# Side-chain swaps in an antibody against a Sel1 repeat protein

Target, a Sel1 repeat family protein from Alphaproteobacteria: MSVAAAEMVGSADDLFRLGINFSVGRTGRADLVEAHKWFNLAAQRGSRSAILHREEIASELSAGEIARALRAAREWIATH

Starting antibody Fv, with heavy (HC) and light (LC) chains each numbered sequentially: VH: EVQLVESGGGLVQPGGSLRLSCAASGFTFSRYFMTWVRQAPGKGLEWVSVIYDEEDIYYADSVKGRFTISRHNSKNTLFLQMNSLRAEDTAVYYCARLTDWLGIDVWGQGTTVTVSS VL: DIQMTQSPSSLSASVGDRVTITCRASQSTTNFVNWYQQKPGKAPKLLIFATDTLQTGAPSRFSGSGSGTDFTLTISSLQPEDFATYYCQQNNNGLSYTFGQGTKLEIK

Here is the predicted structure of the unmutated complex.
């Protein structure tokens, strides 16, 4: 599922799958900052699995990276 | 043993200034977001400010423009500079640590600020 | 800002009772709600984060639920040490933090 398609549908499951794809690098190199963002958004929409996955990847990120991911999630919410 | 220890509280006149400090120990300070929360005598909790990093800082409307949060990661210290103090700023001020779920999982014991003529 | 209104403001209950405390947000939100316990003269203590996730070390008799504007803290079987004031808190995705006004729980 593409980022654009998830933004159109917006279900918790769609956003969770975006987090998974970025965490494993399904379209290239893994991007854990993006994964954190999408797990955060999925969790906010009710994905319980996203809560645990976000916790797992946060342990591999610096505080600055987590702050960037949180800011990106806030910006996404503000425009969607 | 995770600890946060506040200092710098005291009695100050309206319009005055005070600087609170918070010494952190028992964890990697630079990995955590930090916040200040206050509680007026007999009242509930009121958030004051949060620092995610030096360029990502937010304030409650009631203190915006008067208070400044900052931190020195190499010294494990959080600060709150309070200017133009008012009687309604009278409270116990808690230094606090945030999780990345933005819950407050560690609190200091608080330092008391009294703003009175 | 999102306002959080707790109810009841105070309540009395007996040991063993099921206790429910609610918070209502002034706006429908997908944000998480956290719950804190505060005993007199002490700093607050985190019980529940992310609306329904129990904090490590918190007793399992505490649970949280809710979505949208309505959120609930439940104590399944009240114990004597649960005498305290409880606060809900929302974080508006990190932009601002708002606590409810508190619920004082008294035993008896």
């Amino acid at each position: 599922m593409s980022v654009a398609a998830a933004e159109m549908v917006g279900s918790a499951d769609d956003l969770f799958r975006l987090g998974i794809n970025f965490s494993v690098g399904r379209t290239g190199r893994a991007d854990l900052v993006e994964a954190h963002k999408w797990f955060n958004l999925a969790a906010q929409r009710g994905s319980r699995s996203a809560i645990l996955h976000r916790e797992e990847i946060a342990s591999e990120l610096s505080a600055g990276e987590i702050a960037r991911a949180l800011r990106a999630a806030r910006e996404w919410i503000a425009t969607h | 043993e995770v600890q946060l220890v506040e200092s710098g509280g005291g009695l100050v006149q309206p319009g005055g200034s005070l600087r609170l400090s918070c010494a952190a120990s028992g964890f990697t300070f630079s990995r955590y977001f930090m916040t200040w929360v206050r509680q007026a005598p007999g009242k509930g909790l009121e958030w004051v400010s949060v620092i995610y990093d030096e360029e990502d800082i937010y304030y409650a409307d009631s203190v915006k423009g008067r208070f400044t949060i900052s931190r020195h990661n190499s010294k494990n210290t959080l600060f709150l500079q309070m200017n133009s103090l008012r009687a309604e700023d009278t409270a116990v001020y808690y230094c606090a640590r945030l999780t990345d779920w933005l819950g407050i999982d560690v609190w200091g014991q608080g330092t008391t600020v009294t703003v009175s003529s | 800002d999102i306002q959080m209104t707790q109810s009841p403001s105070s309540l009395s209950a007996s040991v063993g009772d099921r206790v429910t405390i609610t918070c209502r947000a002034s706006q429908s939100t997908t944000n998480f709600v956290n719950w804190y316990q505060q005993k007199p003269g002490k700093a607050p203590k985190l019980l529940i984060f992310a609306t329904d996730t129990l904090q490590t070390g918190a007793p399992s008799r505490f649970s949280g639920s809710g979505s949208g504007t309505d959120f609930t803290l439940t104590i399944s079987s009240l114990q004597p040490e649960d005498f305290a004031t409880y606060y809900c808190q929302q974080n508006n995705n990190g932009l601002s933090y708002t606590f409810g006004q508190g619920t004082k729980l008294e035993i008896k």

All structures and changes in binding here are computed, not measured.

## Step 1: HC Tyr58Asn

HC Tyr58Asn is predicted to be binding-neutral. The CDR-H2 tyrosine hydrogen-bonds to the target's Arg74, whereas the shorter asparagine finds no stable partner. HC Asp53 also loses its salt bridge to target Arg71, so both links appear dispensable. The starting design stays.

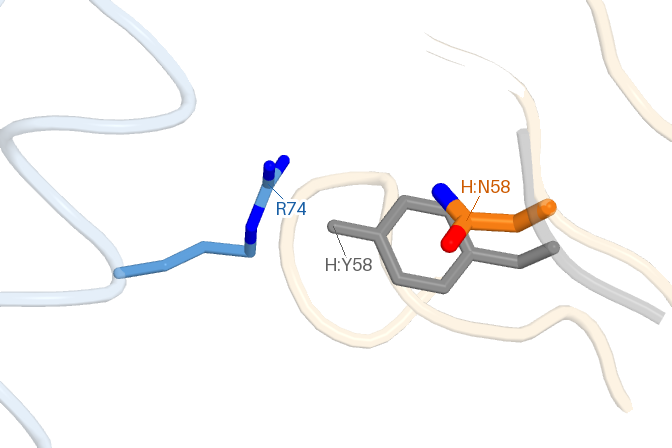
HC Tyr58Asn near Arg74, with the old side chain gray, the new one orange and target residues blue. In every panel, a dashed line is a polar contact in that particular model; only those that persist from model to model count as bonds in the text.

## Step 2: HC Arg31Pro

The expectation is that HC Arg31Pro weakens binding. In CDR-H1, the arginine hydrogen-bonds to the backbone of target Leu61. Proline cannot donate such a bond and may also distort the loop, though the variant's pose is too uncertain to tell. Arginine is retained.

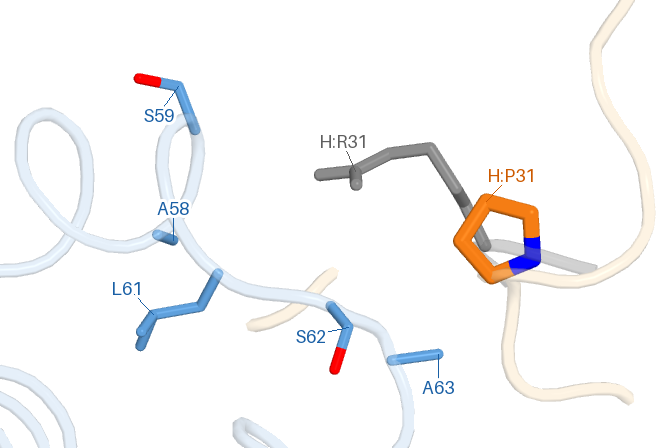
HC Arg31Pro, overlaid on the earlier pose, near target Ser59, Leu61 and Ala63.

## Step 3: HC Trp101Asp

With HC Trp101Asp, predicted binding weakens sharply. The CDR-H3 tryptophan lies against the target's Ala43, Ile51 and Arg54, and no reliable pose emerges without it. A small, charged aspartate probably cannot cover this largely nonpolar patch. The swap is dropped.

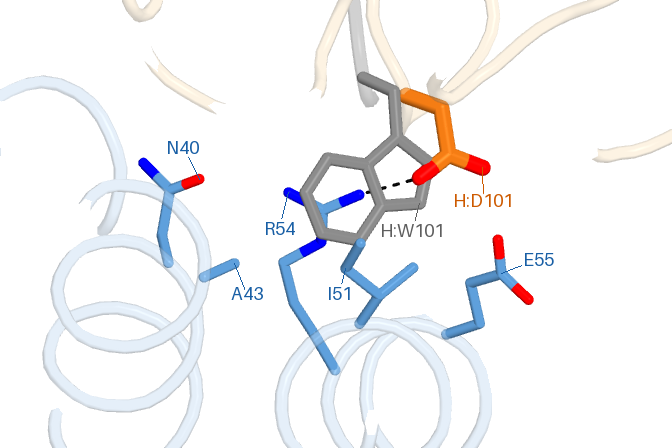
HC Trp101Asp beside target Ala43, Ile51 and Arg54.

## Step 4: LC Asn93Glu

LC Asn93Glu is computed to be binding-neutral. In CDR-L3, glutamate preserves the packing and backbone hydrogen bond with target Arg74 but loses asparagine's hydrogen bond to Gln44. Its charge brings no salt bridge, and gains and losses elsewhere seem to cancel. Asparagine stays.

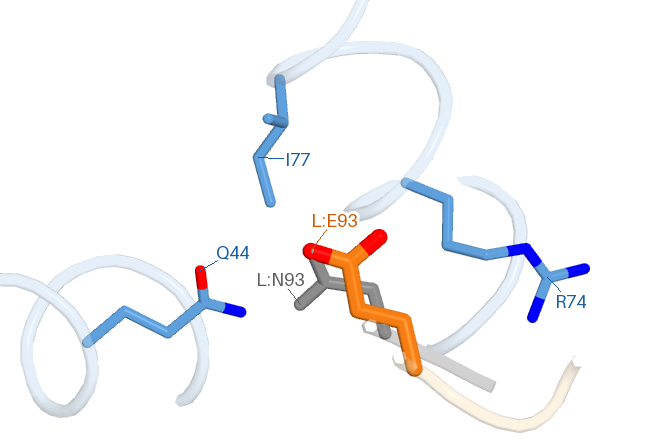
LC Asn93Glu near target Gln44 and Arg74.

## Step 5: HC Asp100Val + LC Ser96Gly

The prediction is that HC Asp100Val + LC Ser96Gly greatly weakens binding. The CDR-H3 aspartate holds target Arg54 by a salt bridge and a backbone hydrogen bond, while the CDR-L3 serine has no lasting contact. Losing the charge is a plausible cause, but glycine could also loosen its loop, and the variant cannot be placed reliably. Neither swap is kept.

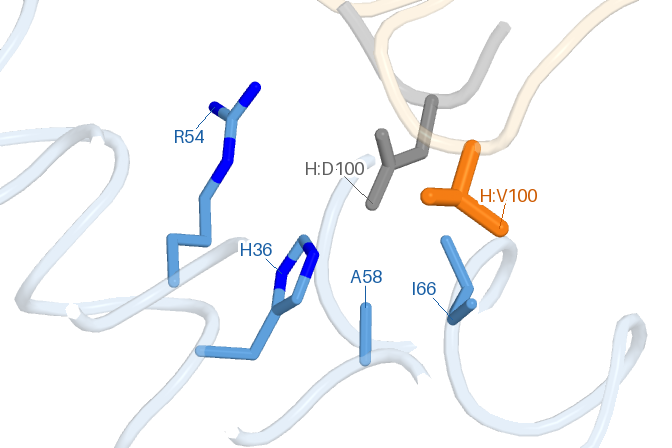
HC Asp100Val near target His36, Arg54 and Ala58.

## Step 6: HC Asp53Ala + HC Asp56Glu

With HC Asp53Ala + HC Asp56Glu, modelled binding holds steady. Alanine gives up the salt bridge to target Arg71 and only grazes Ala63 and Gly64. Glutamate, like the aspartate it replaces, pairs with Arg71 and Arg74, so one acid in this part of CDR-H2 may suffice. The pair is set aside.

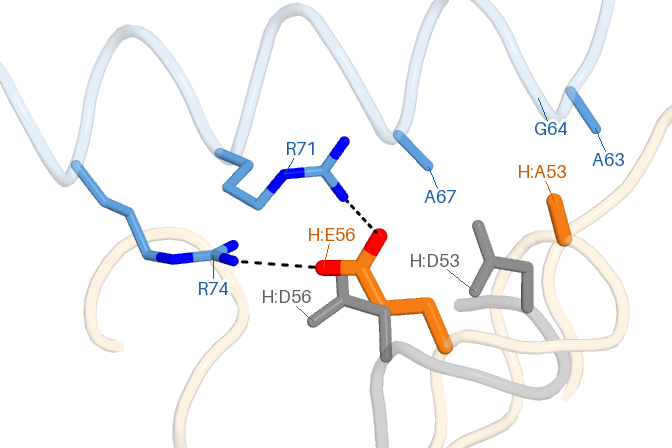
HC Asp53Ala + HC Asp56Glu near target Ala63, Gly64, Arg71 and Arg74.

## Step 7: LC Gly94Ala

LC Gly94Ala is a large predicted loss for binding. The glycine merely brushes target Arg74, so its contacts do not explain the result, and the variant has no dependable pose. CDR-L3 may need a backbone shape, or a close fit, that only glycine allows. Glycine remains.

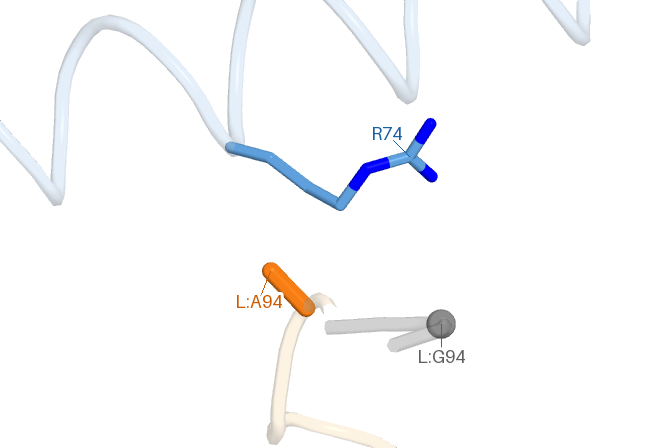
LC Gly94Ala, overlaid on the earlier pose, beside target Arg74.

## Step 8: LC Asn31Met + LC Asp52Trp

The expectation is that LC Asn31Met + LC Asp52Trp strengthens binding. In CDR-L2, a salt bridge to target Arg48 gives way to an indole ring resting on Gly46, Arg48 and Ile51. In CDR-L1, asparagine's faint touch on target Gln44 disappears, and methionine makes no steady contact. Burying nonpolar surface may be worth more than the charge pair, although neither swap is tested alone. This becomes the best design so far.

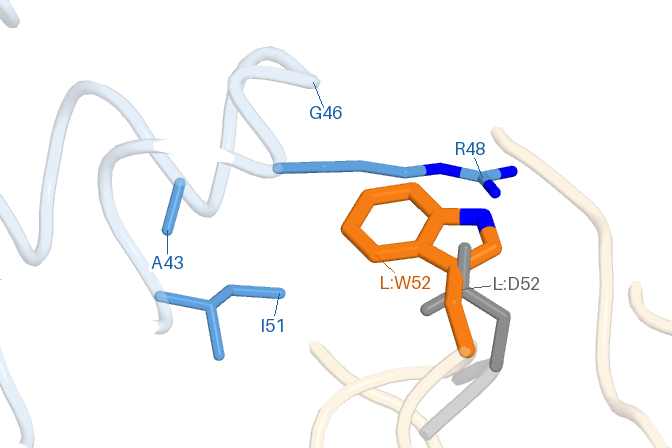
LC Asp52Trp with target Gly46, Arg48 and Ile51.

## Step 9: HC Asp100Gly + HC Trp101Phe

With HC Asp100Gly + HC Trp101Phe, computed binding weakens. Glycine keeps the backbone hydrogen bond to target Arg54 but forfeits the salt bridge, along with a hydrogen bond to His36 present in the best design so far. Phenylalanine still meets Ile51 and Arg54, but trades Ala43 for Glu55. Either the missing charge or the smaller ring could be responsible. Both swaps are discarded.

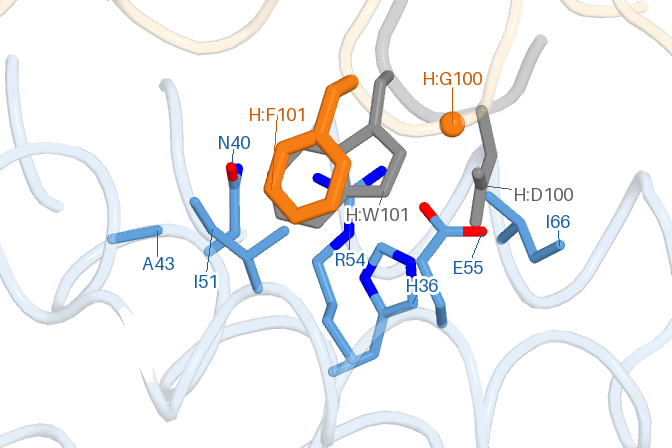
HC Asp100Gly + HC Trp101Phe near target His36, Ala43, Ile51, Arg54 and Glu55.

## Step 10: HC Asp56Glu

HC Asp56Glu alone is predicted to be binding-neutral. Both acids form salt bridges with target Arg71 and Arg74, whose flexible side chains presumably accommodate either length. HC Arg31 gains a hydrogen bond to the backbone of target Ser59, without evident benefit. Aspartate stays.

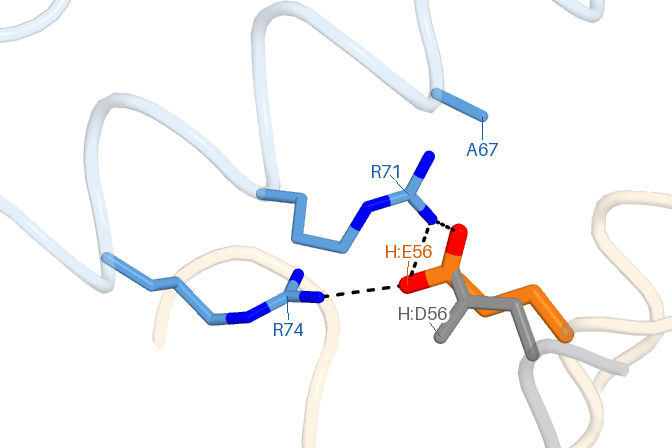
HC Asp56Glu facing target Arg71 and Arg74.

## Step 11: LC Phe49Tyr

The prediction is that LC Phe49Tyr strengthens binding. This framework phenylalanine hardly reaches target Glu55, while tyrosine packs against it and forms a hydrogen bond. The added hydroxyl likely suits the carboxylate, and HC Trp101 also gains a hydrogen bond to the backbone of target Ile51. The swap joins the best design so far.

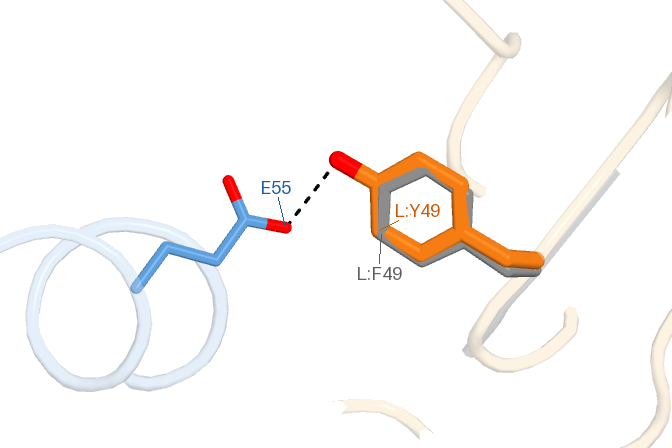
LC Phe49Tyr beside target Glu55.

## Step 12: HC Tyr52Gln

With HC Tyr52Gln, predicted binding improves. The CDR-H2 tyrosine only skims target Ala67, but glutamine settles against it. HC Asp53 now packs on target Gly64 and HC Asp56 on Ala67, suggesting that a slimmer side chain lets the loop approach these small helix residues. Glutamine is carried forward.

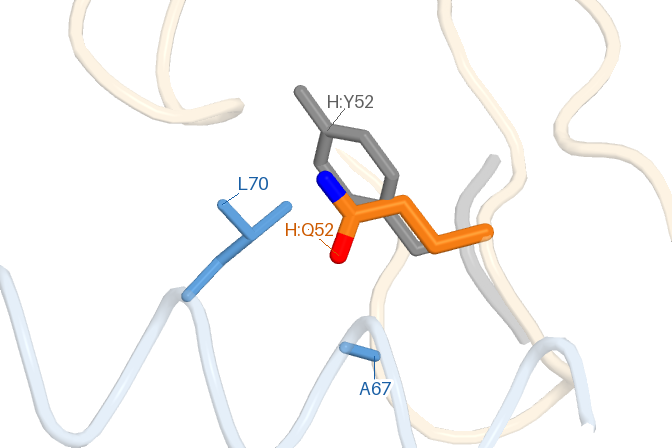
HC Tyr52Gln near target Ala67 and Leu70.

## Step 13: HC Ser30Lys

HC Ser30Lys is modelled as binding-neutral. Serine and lysine alike sit at the CDR-H1 rim, scarcely touching target Ala63, and the new charge finds no partner. LC Asn93 loses its hydrogen bond to target Gln44 at no apparent cost. Serine is retained.

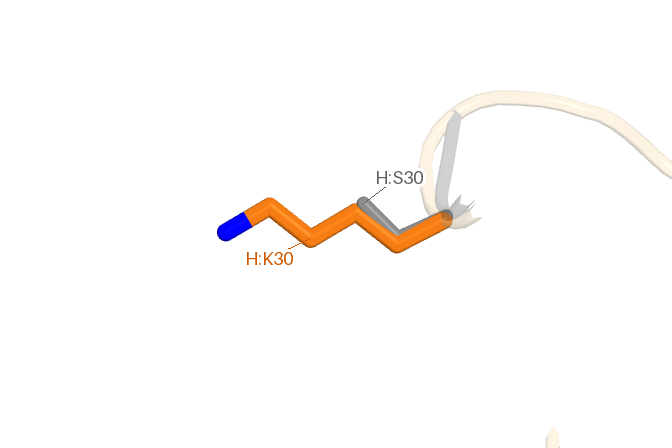
HC Ser30Lys, with no target residue close enough to draw.

## Step 14: HC Asp56Glu + LC Thr53Ile

The expectation is that HC Asp56Glu + LC Thr53Ile leaves binding unchanged. In the best design so far, HC Asp56 packs on target Ala67 and pairs only with Arg71, and glutamate restores the bridge to Arg74. In CDR-L2, isoleucine firms up threonine's light contact with target Ile51. However, LC Thr30 and LC Asn93 lose hydrogen bonds to target Gln44, perhaps offsetting these gains. Neither swap is adopted.

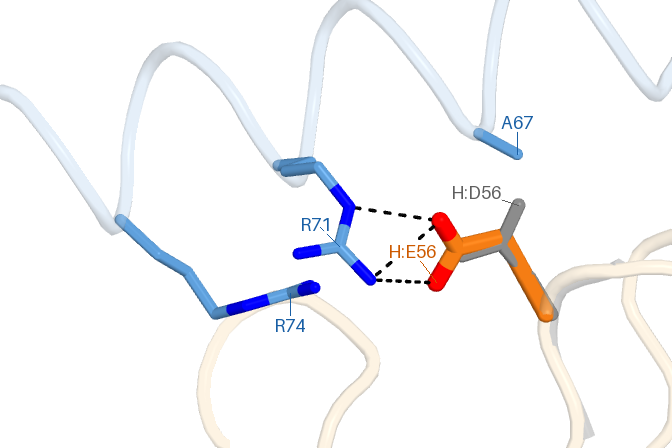
HC Asp56Glu near target Ala67, Arg71 and Arg74.

## Step 15: HC Asp56Glu + LC Thr29Ile

With HC Asp56Glu + LC Thr29Ile, computed binding holds steady. Here glutamate simply repeats aspartate's contacts with target Ala67 and Arg71, so its reach to Arg74 seems inconsistent. Neither threonine nor isoleucine engages the target from this CDR-L1 position, and LC Asn93 again lets go of target Gln44. The pair is left out.

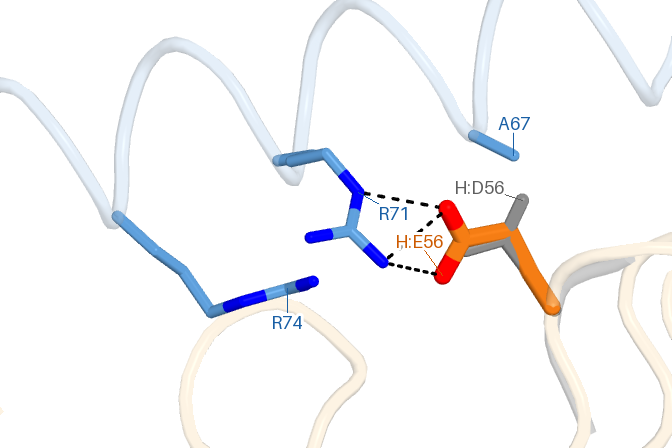
HC Asp56Glu alongside target Ala67, Arg71 and Arg74.

## Step 16: LC Thr53Ile + LC Tyr97Phe

LC Thr53Ile + LC Tyr97Phe is predicted to be binding-neutral. Isoleucine again packs on target Ile51, and LC Thr30 again loses its hydrogen bond to target Gln44, possibly an even trade. The CDR-L3 ring makes no stable target contact with or without its hydroxyl. Neither swap is kept.

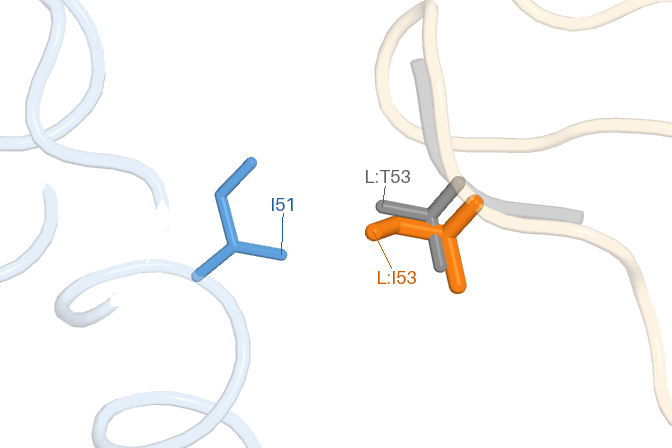
LC Thr53Ile beside target Ile51.

## What this target wants from a binder

The best design overall comes from step 12 and carries LC Asn31Met + LC Asp52Trp + LC Phe49Tyr + HC Tyr52Gln. It is predicted, with a confident pose, to bind far better than the starting design.

Final sequence: VH: EVQLVESGGGLVQPGGSLRLSCAASGFTFSRYFMTWVRQAPGKGLEWVSVIQDEEDIYYADSVKGRFTISRHNSKNTLFLQMNSLRAEDTAVYYCARLTDWLGIDVWGQGTTVTVSS VL: DIQMTQSPSSLSASVGDRVTITCRASQSTTMFVNWYQQKPGKAPKLLIYATWTLQTGAPSRFSGSGSGTDFTLTISSLQPEDFATYYCQQNNNGLSYTFGQGTKLEIK

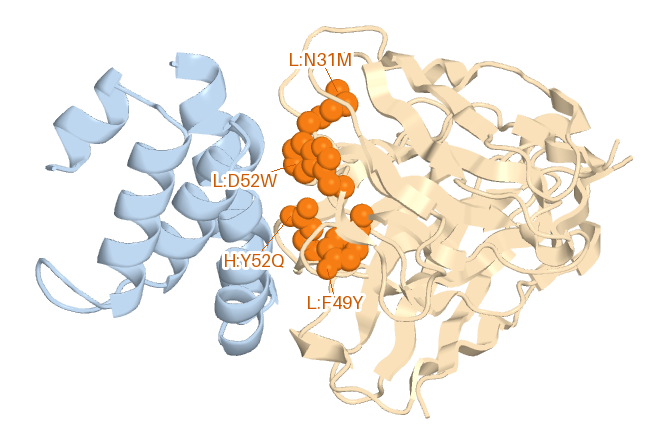
The final complex, with the target pale blue, the binder pale orange and side chains that differ from the start as orange spheres.

The predictions favor large aromatic rings around target Ile51, supplied by HC Trp101 and LC Trp52, and an acid at HC 100 facing target Arg54 and His36. The evidence for LC Trp52 and HC Asp100 comes only from paired swaps. Tyrosine at LC 49 suits target Glu55, and glutamine at HC 52 fits target Ala67 better than tyrosine does. Either acid serves at HC 56, opposite target Arg71. HC Phe33, LC Phe32 and LC Leu95 also pack against the target but are untested.

The predictions argue against aspartate at HC 101, proline at HC 31, even a methyl group added to LC Gly94, and swaps that strip the charge from HC Asp100. Extra charge at the rim, or another salt bridge to target Arg74, brings no expected gain. Modelled binding improves where a swap brings closer packing against the target's helices while leaving the CDR-H3 anchors intact.